# Minibinder mutations against a predicted micrococcal nuclease-like protein from Robiginitalea biformata

Target sequence: MVVGAEFNSQAKIEELTGRVVGITDGDTFTLLKHDSTTVKIRLASIDCPERKQAYSAKAKEFVSNAIFGKEVRVEIQSFDRYRRAIALVYYGRKCLNEELLKNGFAWHYKKYSKDARLQSMEDKARKLRRGLWADAHPVAPWNWRER

Starting binder: MDQEELEALGRTFDDEEEREAWIAARRNKRNSKKALELLKEVEEKARESGSEDLKEQARDLRKLAKKLKKQHKKYQKRYERLKKEGKRRARRAQ

Co-folded model of the target and the binder:
Amino acid sequence: MVVGAEFNSQAKIEELTGRVVGITDGDTFTLLKHDSTTVKIRLASIDCPERKQAYSAKAKEFVSNAIFGKEVRVEIQSFDRYRRAIALVYYGRKCLNEELLKNGFAWHYKKYSKDARLQSMEDKARKLRRGLWADAHPVAPWNWRER
Amino acid sequence: MDQEELEALGRTFDDEEEREAWIAARRNKRNSKKALELLKEVEEKARESGSEDLKEQARDLRKLAKKLKKQHKKYQKRYERLKKEGKRRARRAQ
């Protein structure tokens, strides 16, 4: 039987709005949808410092200040095996995924994204030594996880 | 709170530690109030739906509100101390 797995293209699948009711870490939060159900959002294309990694708390603080308790717009690209929505997140005129890169609180996750604009934002934050780029030897979260 | 917010409130600081404590105190107070408002809403929705996910979220919001209130007190106390130390230093310099 030919089924949805082969039918599953890379097209965008959904746009949502809702209230941010919990921040798990710099790249993961809980959205309360208008139908009173929740969904876990994982920011697409970026990777924030892991728990216990340097700048993890500052990244979480940045995200909390930006979106906690606010209505946000979420463009879902896919769901991962843990049922988190992999998404771009917008508040006001800003994209949270991009703001984390620009301010040095996230890495562009090149394993999953080839977006040159996002890479340019990371490069600029590195050059200006913003946030985590002030560290002489920053360790990418995917390398930290292998320790 | 960034520099633009500080300027909008008409605040300037001579001491970086004092500025950081003041910002943190205000941020934690604002976020504690926001967490309590969300908690009320989420608890009501949890009662109406019986949702275990919403019950869990309410528990997390309650813990967060308590943490933010404690952090607000901590940074407010730090700010008041640094403010007093700055005034003593200024008087001695006269």

All structures, and every verdict on whether a mutation helped or hurt binding, came from computation rather than measurement.

## Helices 2 and 3 opposite target Val21 and Phe68

The first mutant was V42T/L54F. Binder Val42, in helix 2, grazed target Val21 and Leu32, while Leu54, in helix 3, brushed target Leu32, Ser36 and Thr38. It was a far poorer predicted binder than the starting design, which remained the incumbent. The binder adopted a different pose, in which neither new residue kept a steady contact. Added polarity or bulk may have disturbed the original fit.

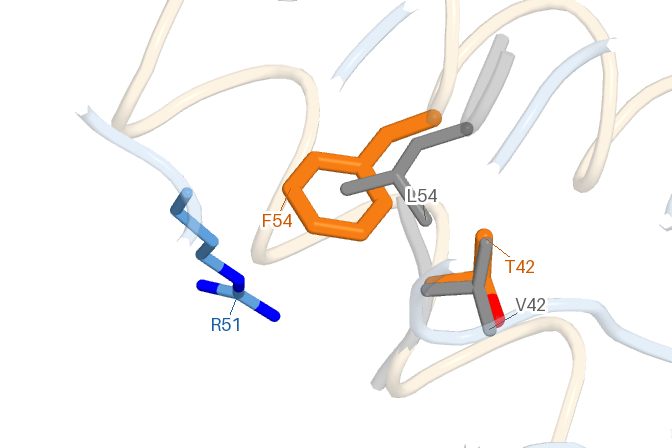
V42T/L54F near target Arg51, with the old binder laid onto the new pose; old side chains are gray, new ones orange and target residues blue. Each close-up shows one of several predicted models, with close polar atoms joined by dashes; the text goes by what most predictions agree on, which may be fewer bonds.

A35I/L61V changed binder Ala35 in helix 2 and Leu61 in helix 3, both of which lay against target Phe68. Computed binding fell sharply, and the model could not place the binder reliably. Both replacements branch close to the backbone, which may have suited neither the helices nor the space around the ring.

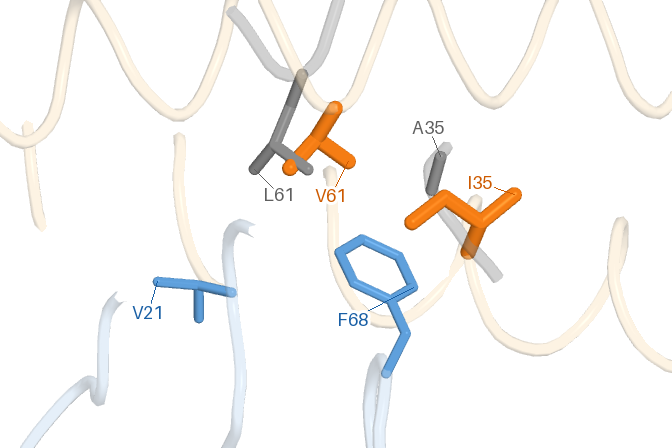
A35I/L61V with target Val21 and Phe68.

In K45L/Q57V, the old Lys45 of binder helix 2 had touched target Leu32 and hydrogen-bonded to Ser36. Gln57 of helix 3 had rested on target Val21 and hydrogen-bonded to its backbone. The mutant ranked better and became the incumbent. Leu45 lay against target Ser36 and Val57 against Val21. Nonpolar contact apparently more than repaid the lost hydrogen bonds, though neither mutation could be credited alone.

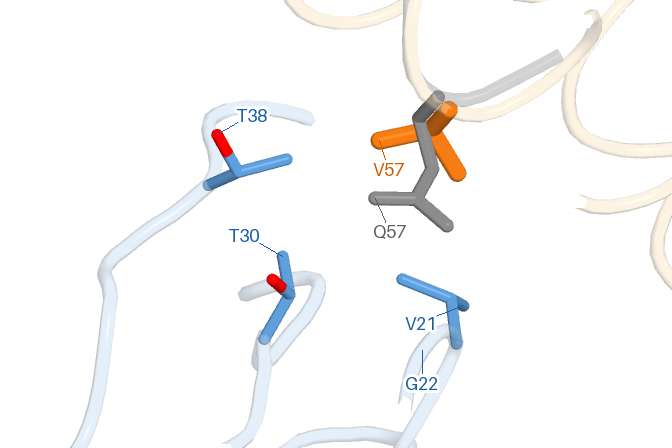
Q57V with target Val21, Gly22, Thr30 and Thr38.

L38W/L61Y put aromatic rings in place of two binder leucines: Leu38 of helix 2, which contacted target Arg19, Val21 and Phe68, and Leu61, which met Phe68. The result was expected to be a much weaker binder and was dropped. No trustworthy pose emerged, perhaps because the rings overfilled the space around target Phe68.

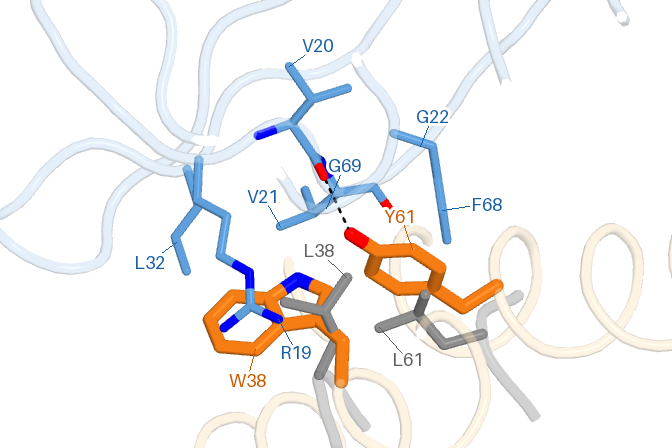
L38W/L61Y with target Arg19, Val21, Phe68 and neighboring residues.

A35M/V57L lengthened binder Ala35, beside target Phe68, and Val57, beside target Val21. The modelled interaction became far weaker, so the incumbent stood. The binder's placement was again uncertain. Both side chains were still nonpolar, which suggested a problem of size or shape.

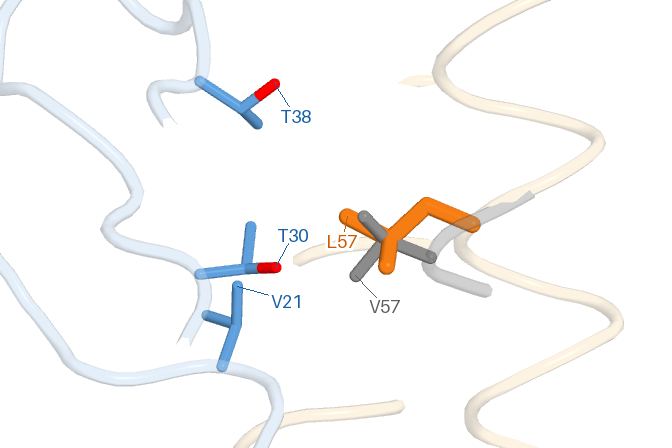
V57L with target Val21, Thr30 and Thr38, the mutant laid onto the earlier design's pose.

L38F/E41K altered binder Leu38, on the target's Val21 and Phe68 patch, and Glu41, which formed a salt bridge from helix 2 to target Arg19. It ranked far worse. Phe38 touched target Arg19, Phe68 and Gly69 but no longer Val21, and Lys41 found no lasting partner. Losing the salt bridge and putting a positive charge near arginine probably hurt, as may the lost Val21 contact.

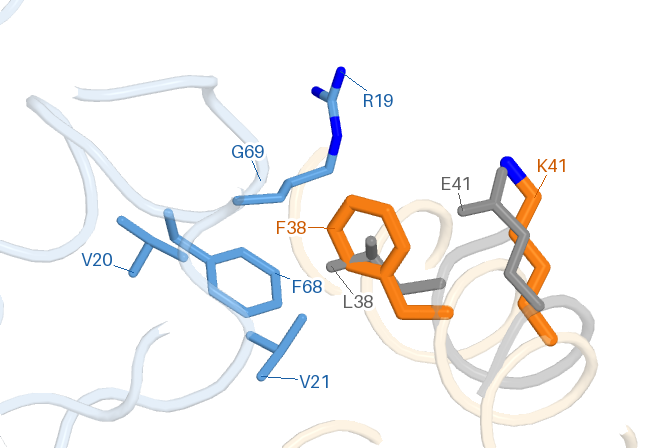
L38F/E41K with target Arg19, Val20, Val21, Phe68 and Gly69.

V57S changed only the binder valine resting on target Val21. Computed binding dropped steeply. Ser57 merely skimmed target Val21 and Thr30. Binder Val42 and Leu54 moved against target Val21 and Thr38, respectively, but Lys34 lost target Phe68 and Leu45 lost Ser36. Serine was probably too small to cover Val21 as valine, and glutamine before it, had done.

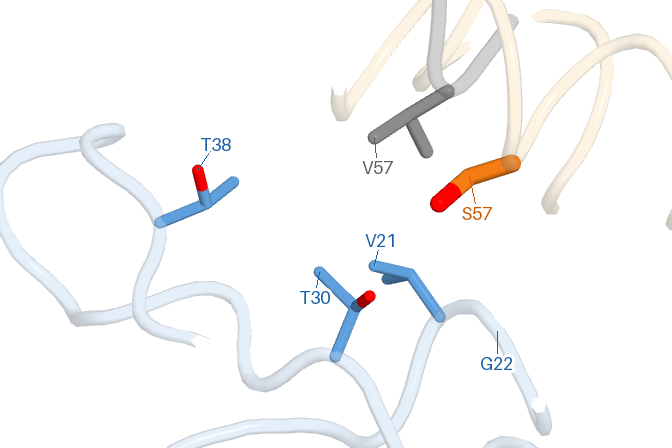
V57S with target Val21, Gly22, Thr30 and Thr38.

## The binder's outer surface and the rim of the Phe68 patch

E43K reversed the charge of binder Glu43, a helix 2 residue with no persistent target contact. Predicted binding was essentially unchanged, and the mutation was not kept. Lys43 also stayed clear of the target, which likely explained the indifference.

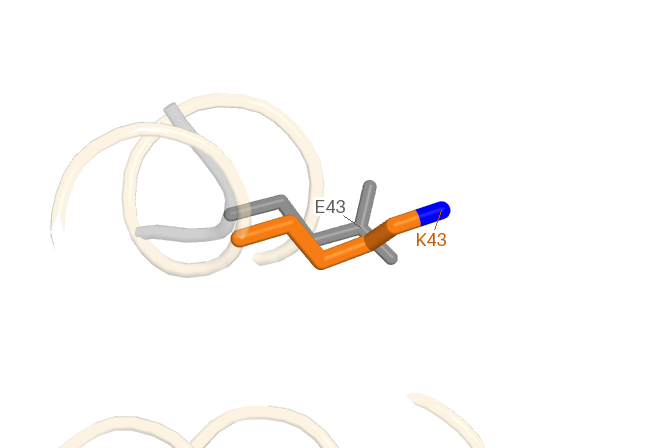
E43K, with no target residue close enough to be drawn.

D15S/L64N combined a change at binder Asp15, in a loop without target contacts, with one at Leu64, which leaned on target Phe68 from helix 3. This was a better predicted binder, and both mutations were carried forward. Ser15 stayed off the target and Asn64 only brushed Phe68, but binder Asn31 now lay against that ring. Binder Lys67 also came near target Lys60, a like charge. A small resettling may have helped, though the contacts did not clearly explain the gain.

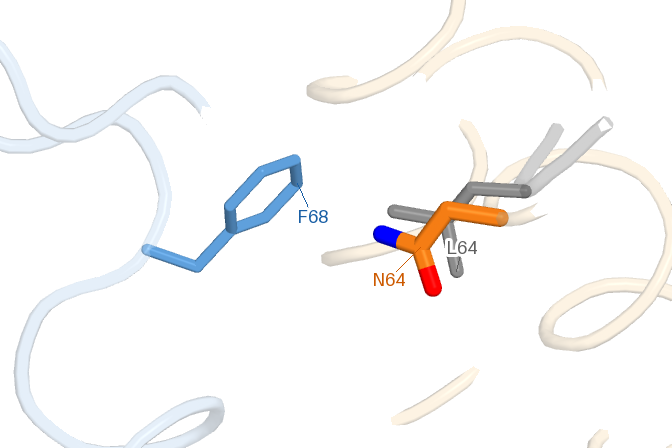
L64N with target Phe68.

A35F/V57T revisited binder Ala35 and Val57, the partners of target Phe68 and Val21. The mutant was expected to bind much more weakly and was set aside. Each new residue retained its partner, yet binder Arg27 and Asn31 lost target Asn65, and Asn31 also left Phe68. The large ring may have wedged that end of helix 2 away, although threonine's polarity beside Val21 could also have contributed.

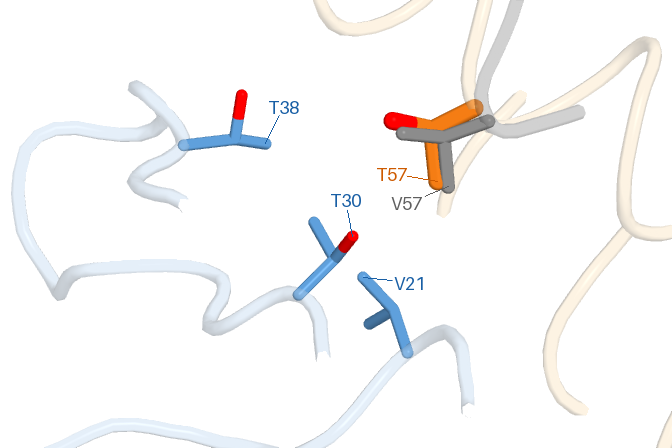
V57T with target Val21, Thr30 and Thr38.

## The target helix bearing Glu61 and Asn65

N28Q added a methylene to binder Asn28, in helix 2, which only just reached target Glu61. The modelled interaction got stronger, making this the incumbent. Gln28 hydrogen-bonded to target Asn65, and binder Tyr75 now touched and hydrogen-bonded to target Glu61. The longer amide's reach was the likely advantage, evidently outweighing the approach of binder Arg30 to the similarly charged target Lys70.

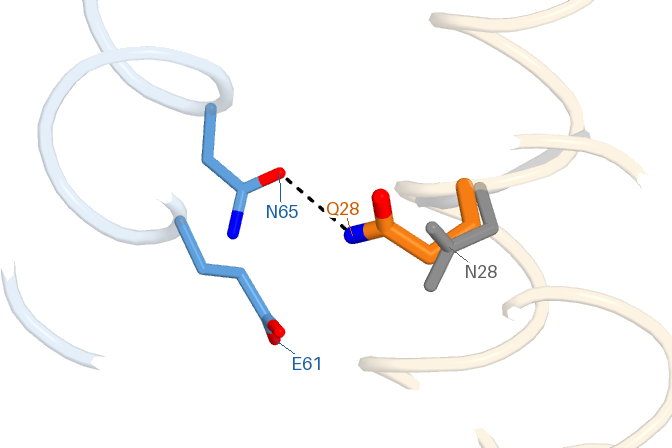
N28Q with target Glu61 and Asn65.

Q28E/L54F replaced binder Gln28, hydrogen-bonded to target Asn65, and Leu54, in faint contact with target Leu32, Ser36 and Thr38. It ranked far below the incumbent. Glu28 lost the hydrogen bond and sat near target Glu61, where repulsion was likely. Phe54 pressed more fully against the leucine's three neighbors, but binder Leu45 lost target Ser36. Both mutants carrying Phe54 fared badly, though neither isolated it.

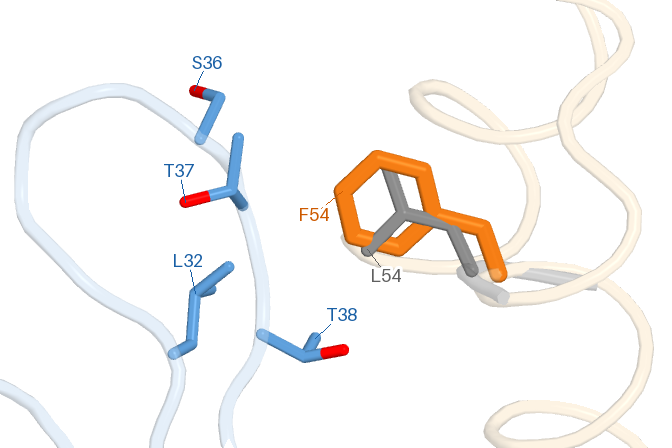
L54F with target Leu32, Ser36, Thr37 and Thr38.

## The central patch and the helix ends

L61V/N64A shortened binder Leu61, which lay against target Phe68, and Asn64, which grazed it. Computed binding went down by a wide margin. Val61 made only glancing contact with target Val21, and Ala64 had no stable contact. Binder Leu68 reached target Phe68, but Asn31 and Lys34 came away from it, and Lys34 also lost Gly69. The shorter side chains probably left the ring poorly enclosed.

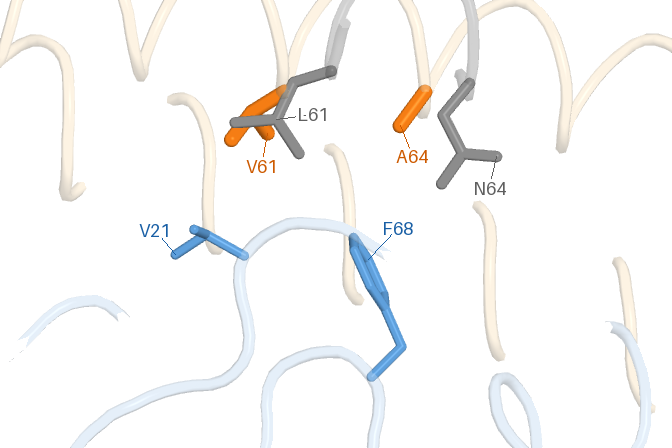
L61V/N64A with target Val21 and Phe68.

L38V/L45E changed binder Leu38, touching target Val21 and Phe68, and Leu45, touching target Ser36. It proved a much poorer predicted binder. Val38 kept both partners, Glu45 added a hydrogen bond to Ser36, and binder Val42 and Leu54 settled against target Val21 and Leu32, respectively. However, binder Arg27 and Gln28 both lost target Asn65. Helix 2 may have tilted, giving up more at one end than it gained at the other.

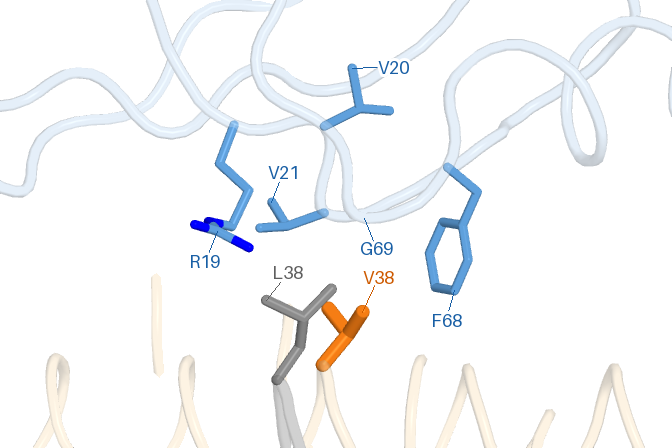
L38V with target Arg19, Val20, Val21, Phe68 and Gly69.

K84A trimmed binder Lys84, a helix 3 residue that did not engage the target. It ranked about level with the incumbent and was not adopted. Ala84 made no contact either, so the position probably mattered little to the interface.

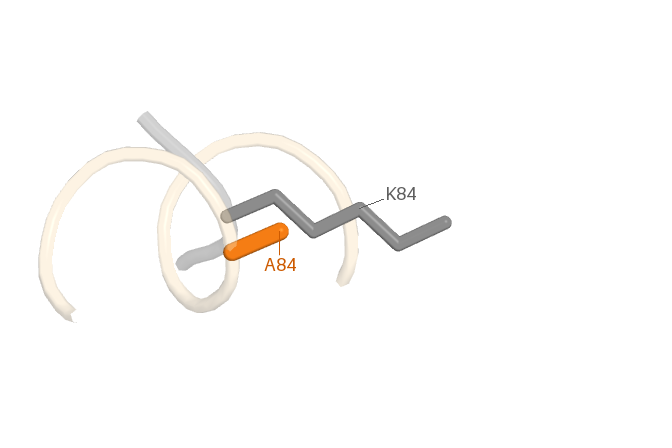
K84A, with no target residue near enough to be shown.

## What this target wants from a binder

The best design carried D15S/N28Q/K45L/Q57V/L64N. It had a confidently modelled interface and was a far better predicted binder than the start.

Final binder: MDQEELEALGRTFDSEEEREAWIAARRQKRNSKKALELLKEVEELARESGSEDLKEVARDLRKNAKKLKKQHKKYQKRYERLKKEGKRRARRAQ

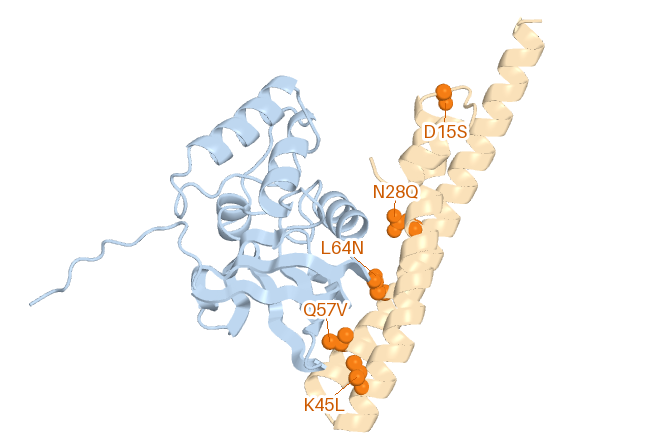
The final complex, with the target pale blue, the binder pale orange and side chains that differ from the start as orange spheres.

The predictions favored closely fitted nonpolar side chains over target Val21 and Phe68: binder Ala35, Leu38, Val57 and Leu61, flanked by Asn31 and Lys34. Around that core, they favored acidic Glu41 opposite target Arg19 and Leu45 against Ser36. The neutral amides of binder Gln28 and Asn31 hydrogen-bonded to target Asn65, and Tyr75 to target Glu61. Binder position 64 accepted a polar residue, and positions 43 and 84 tolerated the changes tried.

The predictions disfavored enlarging binder Ala35, resizing Leu38 or Leu61, placing phenylalanine at 54, and introducing like charges opposite target Arg19 or Glu61. Those lessons came from paired mutations and remained tentative, whereas the cost of serine at 57 and the benefit of glutamine at 28 were each seen alone.